# Shaping a nanobody against a winged helix-turn-helix regulator

The starting design was a nanobody (VHH) of 118 residues, and it had no well-defined position on its target, a winged helix-turn-helix transcriptional regulator. All structures and binding changes described here were computed, and none was measured in the lab.

Target sequence: MVDRLANQVDKEARDLAVLRAVVAEGPIGIVRLSDRTDLPEHKVRYSLRMLENDGLVQPTPSGAVPADDIEDQVAAIDDGIDRLIDRIRSMQDVL

Starting nanobody: EVQLVESGGGLVQPGGSLRLSCTASGMDISHKKVGWYRQAPGNQRELAATIGKLGFPIYADSVKGRFTISRDKNTVYLQMNSLKPEDTAVYYCHLSVYLGGGLDENYWGQGTQVTVSS

Here is the predicted structure of the unmutated complex.
Amino acid sequence: MVDRLANQVDKEARDLAVLRAVVAEGPIGIVRLSDRTDLPEHKVRYSLRMLENDGLVQPTPSGAVPADDIEDQVAAIDDGIDRLIDRIRSMQDVL
Amino acid sequence: EVQLVESGGGLVQPGGSLRLSCTASGMDISHKKVGWYRQAPGNQRELAATIGKLGFPIYADSVKGRFTISRDKNTVYLQMNSLKPEDTAVYYCHLSVYLGGGLDENYWGQGTQVTVSS
């Protein structure tokens, strides 16, 4: 049960690491992202696809760039993590 | 007790640079929302720059491209370049800590004066 949640958290953490590099250094391609994040290129490619689907990055001929509203979206992610922490803490009350 | 100690303020001419430092004690800030607010005489305190819990910086439009926020261990820095008279203010270090249940706790430094004058 908890292992599935931990695996999802690991996936989200990888996507966030890629996003941070795109925000810091975009336009940036997969090879440089792989170097900056210390992730294999296939995982970087997968993370970029997920981030694009979520509207956090955009592809360009020069590489990935952050979405136009990235500052608002990062603030929302930050708040969402606080709410997830609350939900996890609430599990102790049920148990 | 949590304490925030600012340093690096001073008097500079327009176009000059300053680097502000804020060192935290009593809490590890490496994954906390920290940053800098400023207050000019007669104005309300306003955001200058923050680093969120995930390490993403956010800047006020008035300082973008001139100020750079960074964090190393328990110290947060504000590099201020191309300073203008409009940047004259008291700069406050700010730490926000999520307590749970939608509740945040806020900590403030005592402030450091930055004066940009001919």
């Amino acid at each position: 049960m908890v292992d599935r949640l931990a695996n999802q958290v690991d996936k989200e953490a990888r996507d966030l690491a890629v996003l941070r590099a795109v925000v810091a250094e975009g336009p940036i391609g997969i090879v440089r992202l792989s170097d900056r994040t210390d992730l294999p290129e296939h995982k970087v490619r997968y993370s970029l696809r997920m981030l694009e689907n979520d509207g956090l990055v955009q592809p360009t001929p020069s590489g990935a760039v952050p979405a136009d509203d990235i500052e608002d979206q990062v603030a929302a992610i930050d708040d969402g993590i606080d709410r997830l922490i609350d939900r996890i803490r609430s599990m102790q009350d049920v148990l | 007790e949590v304490q925030l100690v600012e340093s690096g303020g001073g008097l500079v001419q327009p176009g000059g640079s300053l680097r502000l430092s804020c060192t935290a004690s009593g809490m590890d800030i490496s994954h906390k929302k920290v940053g800098w607010y400023r207050q000019a005489p007669g104005n309300q305190r306003e955001l200058a720059a923050t680093i969120g819990k995930l390490g993403f910086p956010i800047y006020a439009d008035s300082v973008k491209g001139r100020f750079t926020i960074s964090r190393d261990k328990n110290t947060v820095y504000l590099q201020m370049n191309s300073l203008k008279p409009e940047d004259t203010a008291v700069y406050y270090c700010h730490l926000s800590v999520y307590l749970g249940g939608g509740l945040d706790e806020n900590y403030w430094g005592q402030g450091t004066q930055v004066t940009v004058s001919s």

Residues are numbered sequentially along each chain, not by an antibody scheme. Each variant was made from the best design so far, called the parent sequence, and compared with it. All changes were in the nanobody.

## The CDR2 and CDR3 loops

The first variant combined I58→T in CDR2 with L103→I in CDR3. With the starting design unplaced, neither old residue had a known partner. Predicted binding was about the same, and the parent sequence was kept. Neither the smaller, polar threonine nor the differently branched isoleucine brought a reliable pose.

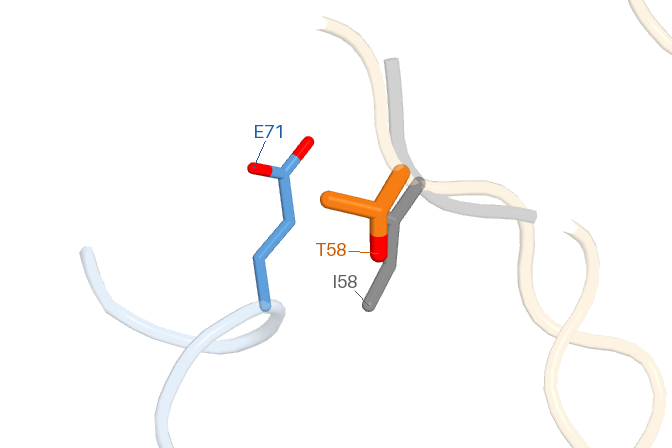
I58→T near target E71, with the old side chain in gray, the new one in orange and the target's residues in blue. Each close-up shows one of several predicted models, with close polar atoms joined by dashes; some don't hold up in repeat predictions, and the text doesn't count them.

Next came L54→F and F56→N, which put a ring at one CDR2 position and removed one from another, neither with assignable contacts. This variant was predicted to bind worse and was set aside. Its position was also uncertain, so contacts could not explain the decline.

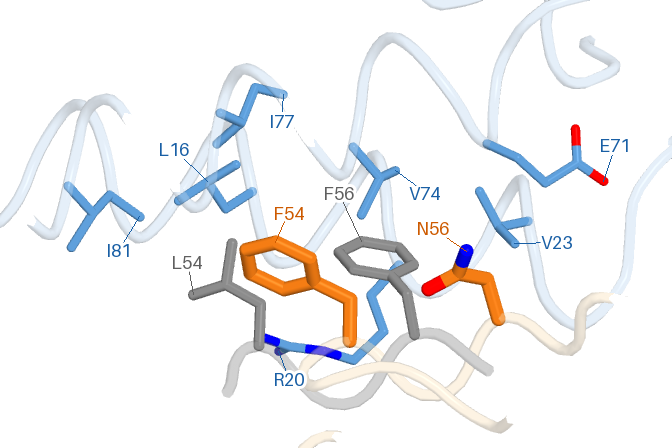
L54→F and F56→N among target residues including L16, R20, V23 and V74.

G55→E and G102→H gave side chains to a glycine in each loop, again with no established partners. By the model, the variant was less likely to bind, and both glycines stayed. No clear pose emerged. Glycine allows backbone shapes that other residues resist, so lost flexibility was one possible cause.

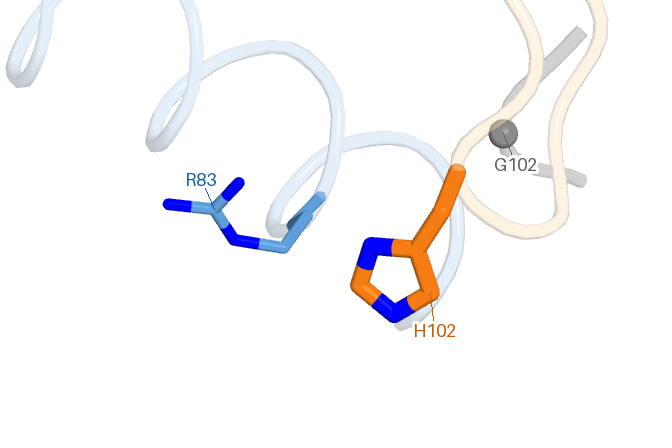
G102→H shown with target R83.

G52→I and I58→Y enlarged two CDR2 residues whose partners were likewise unknown. The pair was predicted to strengthen binding greatly, and this variant became the parent sequence. The nanobody now settled on a helical surface, with I52 against target V74 and D78, and Y58 against target E71. Isoleucine may have filled a space beside the valine that glycine left empty, although the two changes could not be credited separately.

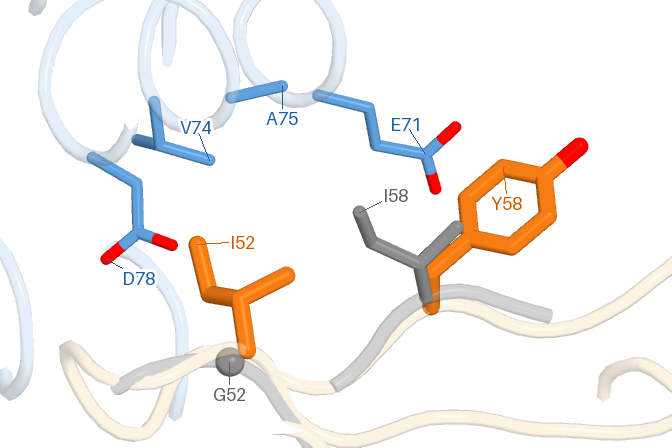
G52→I and I58→Y beside target E71, V74, A75 and D78.

## CDR2 and the surface around target V74 and D78

I52→F and K53→E altered neighboring residues. I52 had rested on target V74 and D78, while K53 had lain against D78, hydrogen-bonded to it through the backbone, and formed salt bridges with target D78 and D82. The variant was expected to be a much weaker binder and was dropped. It had no dependable pose. Glutamate facing two aspartates probably caused repulsion, and the phenyl ring may have added crowding.

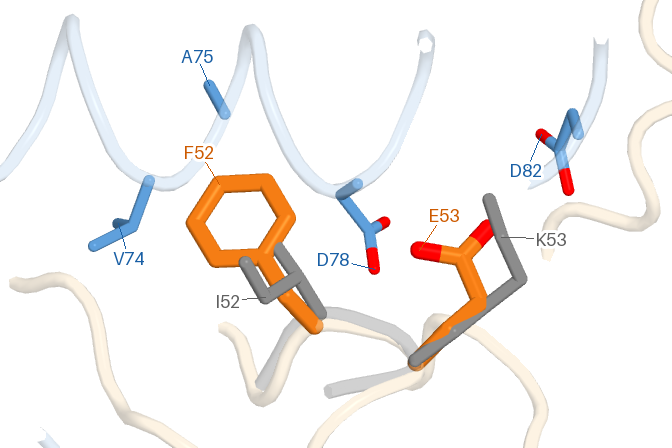
K53→E and I52→F laid onto the parent's pose, with target V74, A75, D78 and D82.

Another variant carried I52→M, G55→N and F56→W. Alongside I52's contacts with target V74 and D78, G55 had grazed target R20, and F56 had nestled against target L19, R20, V23 and V74. These changes were predicted to weaken binding sharply and were not kept. The nanobody could no longer be placed reliably. Methionine and tryptophan are both hydrophobic, so shape may have mattered as much as greasiness, though losing the glycine could also have contributed.

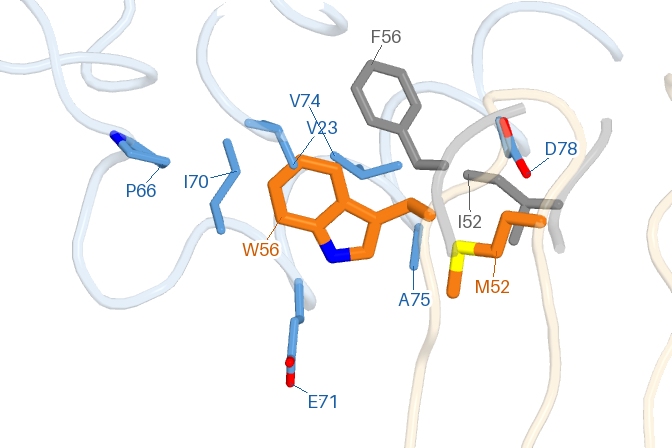
F56→W and I52→M with target residues including V23, I70, V74 and D78.

I52→T, G55→W and Y58→F changed the residues that had met target V74 and D78, R20, and E71, respectively. The variant was predicted to bind worse, so the parent sequence stood. A pose survived: T52 touched only target V74, W55 leaned on target R20, and F58 reached target I70, E71 and V74. However, nanobody K53 and L54 lost their backbone hydrogen bonds to target D78, and K53 lost its salt bridge to it. The added packing apparently did not repay this combined loss, which shows why unchanged neighbors are worth checking.

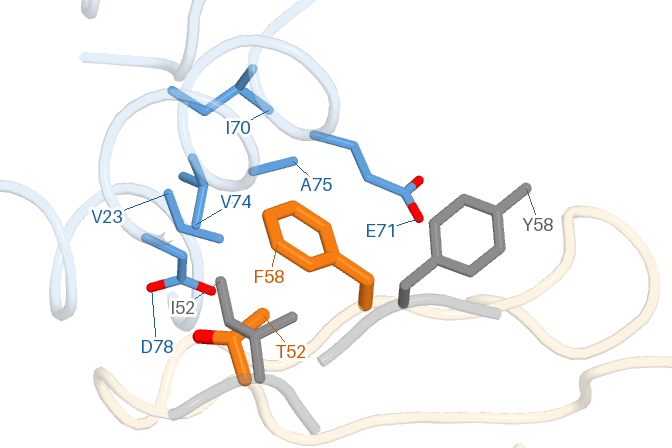
Y58→F and I52→T with target residues including I70, E71, V74 and D78.

L54→F, G55→D and F56→Y rewrote three consecutive positions. L54 had lain against target I77, D78 and I81, with backbone hydrogen bonds to target R20 and D78. G55 had brushed R20, and F56 had covered the patch around target V23 and V74. The model made this variant far less likely to bind, and it was discarded. No clear pose remained. Extra bulk at 54, an acid at 55 or a hydroxyl on a largely nonpolar patch could each have disturbed the fit.

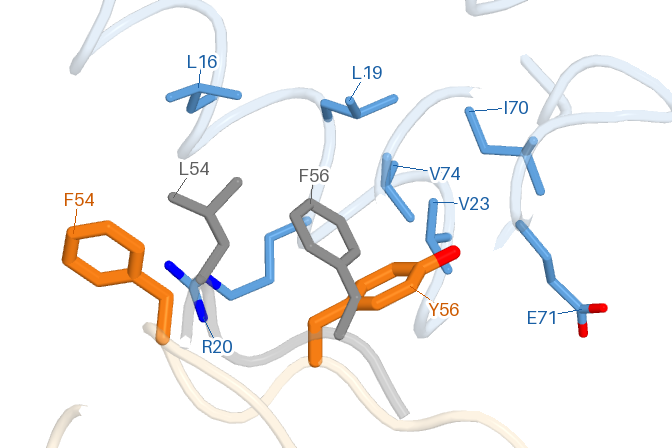
L54→F and F56→Y laid onto the parent's pose, near target residues including L19, R20, V23 and V74.

## The flanks at target D86 and E71

In CDR3, Y98→Q was paired with G101→P. Y98 had contacted target D82 and D86 and hydrogen-bonded to D86, as had the backbone of G101. Binding was predicted to be far weaker, and neither change was retained. The pose became uncertain. Proline restricts the backbone and has no amide hydrogen to donate, so it may have broken the bond to D86, while glutamine gave up the ring's packing surface.

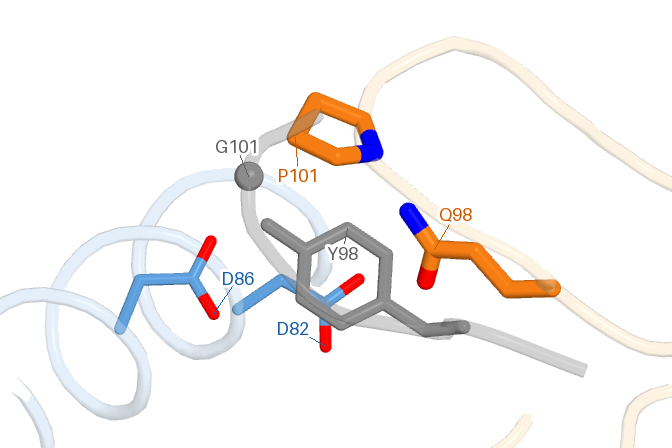
Y98→Q and G101→P beside target D82 and D86.

Y58→I and Y98→R replaced two tyrosines, the first lying on target E71 and the second on target D82 and D86. This variant was expected to be a stronger binder and became the parent sequence. I58 still touched E71. R98 formed salt bridges with both aspartates, packed against D82 and hydrogen-bonded to its backbone. Elsewhere, nanobody Y59 gained a backbone hydrogen bond to target E71, while K53 lost its own to target D78. Matching a positive charge to an acidic surface was a plausible reason for the gain, though arginine was not tested alone.

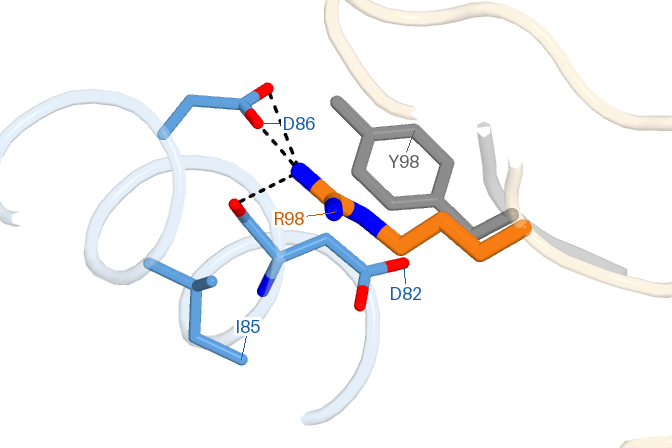
Y98→R with target D82, I85 and D86.

F56→Y, Y59→E and G101→D followed. F56 had sat on target L19, R20, V23 and V74, while Y59 and G101 had made backbone hydrogen bonds to target E71 and D86, respectively. The variant was predicted to bind much worse and was left behind. It lacked a trustworthy pose. Both new acids replaced residues facing target acids, which suggested repulsion, and the hydroxyl at 56 may have carried its own cost.

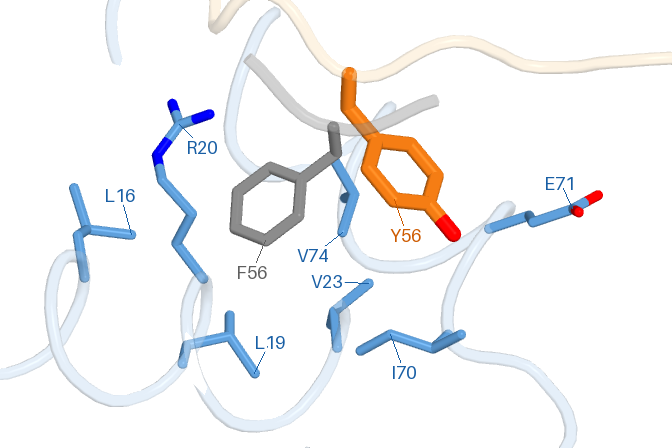
F56→Y among target residues including L19, R20, V23 and V74.

The next variant held I52→F, I58→V and G101→V. The old residues had contacted target V74 and D78, E71, and D86, in that order. By the model, binding became far less likely, and the parent sequence was unchanged. The nanobody's placement was again unresolved. Phenylalanine at 52 had now accompanied a large decline with and without a neighboring charge reversal. That was consistent with crowding, but either valine could also have been responsible.

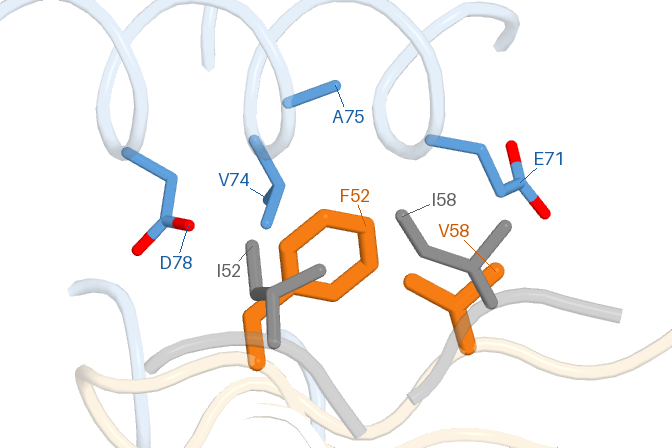
I52→F and I58→V near target E71, V74, A75 and D78.

F56→Y was then combined with P57→I and G102→L. F56 had occupied its mostly nonpolar patch, whereas P57 had only skimmed target E71, and G102 target D86. The changes were predicted to weaken binding greatly and were rejected. No contacts could be assigned. Burying a hydroxyl without a partner is costly, which may have counted against tyrosine, but replacing proline and glycine could also have reshaped both loops.

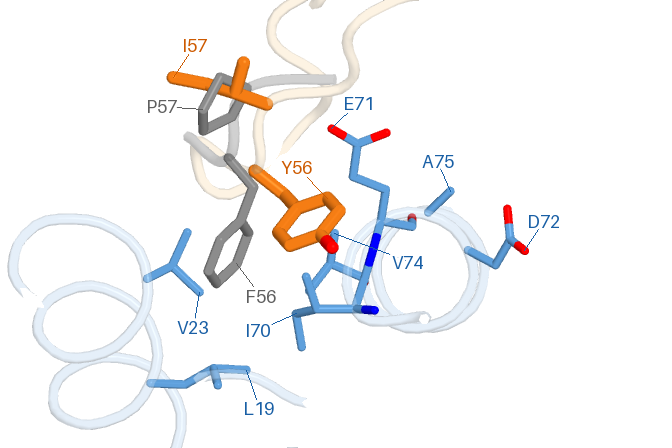
F56→Y and P57→I laid onto the parent's pose, with target residues including L19, V23, E71 and V74.

I58→Y, Y59→R and N106→H came together. I58 had rested on target E71, Y59 had bonded to it through the backbone, and N106 in CDR3 had no consistent partner. The variant was predicted to bind better and became the parent sequence. Y58 lay against target E71, D72 and A75 and hydrogen-bonded to D72. R59 kept the backbone bond and added a salt bridge to E71, while nanobody K64 lost its bridge to that residue. K53 regained its backbone bond to target D78, and H106 made no lasting contact. Closer engagement of the target's E71 and D72 probably helped, though no single change was isolated.

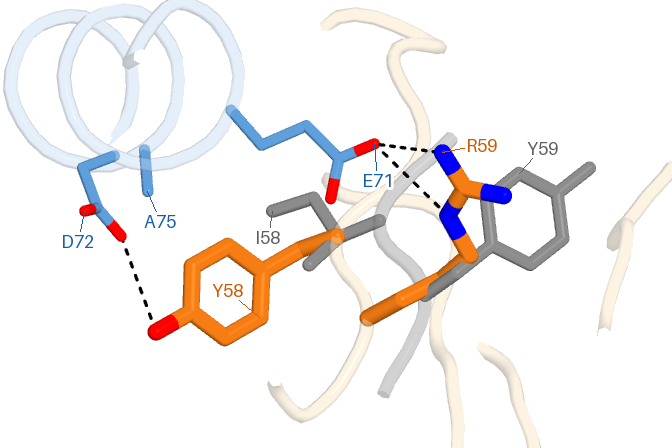
I58→Y and Y59→R beside target E71, D72 and A75.

## The middle of CDR2 and the interface rim

L54→E and P57→K introduced opposite charges. L54 had packed against target I77, D78 and I81, and P57 had made only glancing contact with target E71. The variant was expected to be a far weaker binder and was not adopted. It had no settled pose. Lysine near E71 might seem attractive, but glutamate at 54 probably sacrificed nonpolar packing while bringing a like charge close to D78.

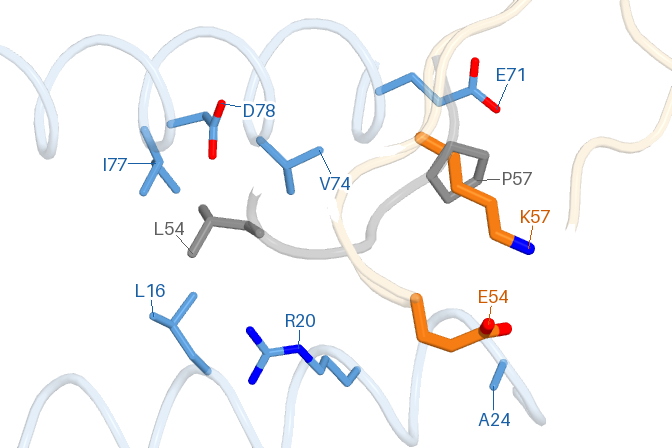
L54→E and P57→K laid onto the parent's pose, with target residues including R20, E71, I77 and D78.

I52→W and L54→Y substituted aromatic rings for the aliphatic side chains that had together covered target V74, I77, D78 and I81. This pair was predicted to weaken binding severely, and the parent sequence remained. The model found no convincing arrangement. The rings may have been too large to let the loop's backbone approach D78.

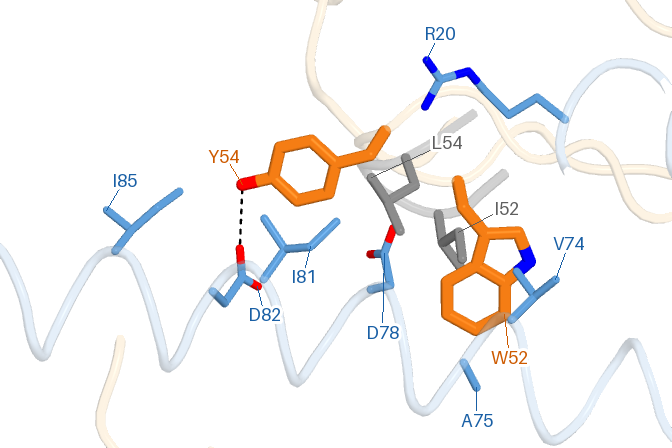
L54→Y and I52→W among target residues including R20, V74, D78 and I81.

L54→Y appeared again with F56→Y and R59→K. L54 had touched target I77, D78 and I81, F56 the patch around target V23, and R59 had paired with target E71. The variant was much less likely to bind, by the model, and was set aside. Its contacts could not be resolved. Since lysine preserved the positive charge, the tyrosines were the likelier cause, although lysine's different reach could have mattered.

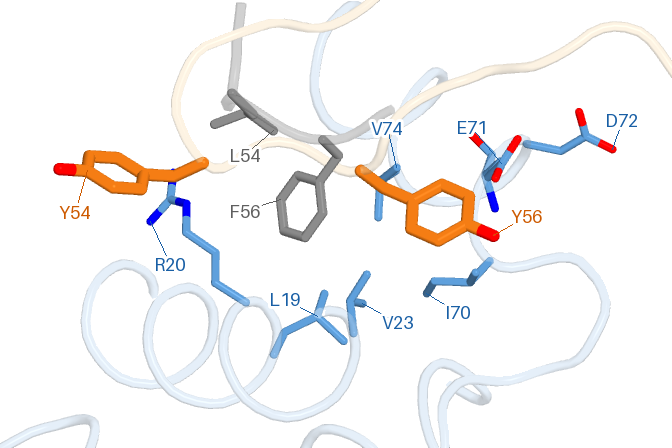
L54→Y and F56→Y laid onto the parent's pose, near target residues including L19, R20, V23 and V74.

P57→L and G100→L placed leucines where the old residues had lightly brushed target E71 and D86, respectively. The variant was predicted to bind worse and was not carried forward. It retained a pose, with L57 against target E71 and L100 just reaching target R89. Those contacts did not explain the decline, though altered loop shape was a possibility.

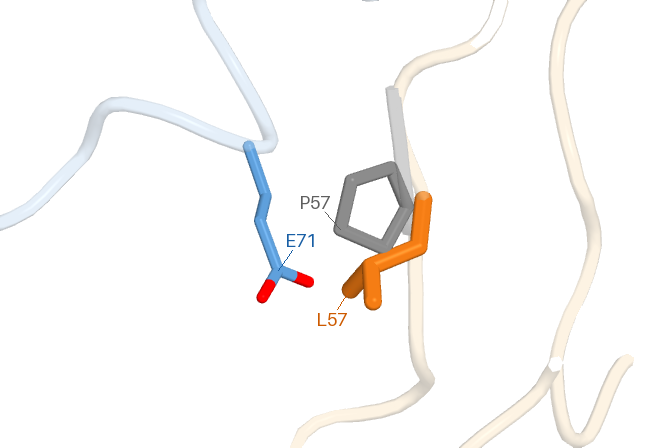
P57→L beside target E71.

## The whole interface

The best design overall was the variant that introduced I58→Y, Y59→R and N106→H, which also carried G52→I and Y98→R. It was predicted to bind far better than the starting design, with moderate confidence in the modelled interface.

Final nanobody: EVQLVESGGGLVQPGGSLRLSCTASGMDISHKKVGWYRQAPGNQRELAATIIKLGFPYRADSVKGRFTISRDKNTVYLQMNSLKPEDTAVYYCHLSVRLGGGLDEHYWGQGTQVTVSS

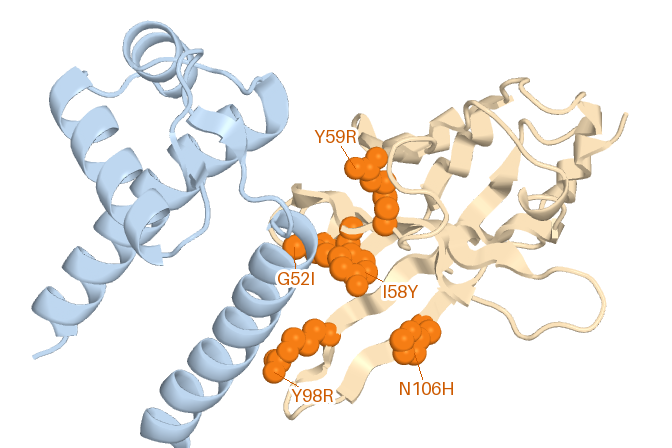
The final complex, with the target in pale blue, the nanobody in pale orange and the side chains that differ from the start as orange spheres.

The predictions favored a binder with a closely fitted nonpolar center in CDR2. That meant aliphatic I52 against target V74 and D78, aliphatic L54 against target I77 and I81, and the plain phenyl ring of F56 on target L19, R20, V23 and V74. Around this center they favored positive side chains facing the target's acids: K53 with D78 and D82, R59 with E71, and R98 with D82 and D86. Nanobody Y58 added packing and a hydrogen bond to target D72, while the backbones of K53 and L54 bonded to target D78.

Because changes always came in groups, each preference remained an inference. With that limit, the predictions argued against aromatic rings at nanobody positions 52 and 54, against replacing F56 even with tyrosine, against acids facing this acidic surface, and against exchanging the loops' glycines or P57 for larger residues.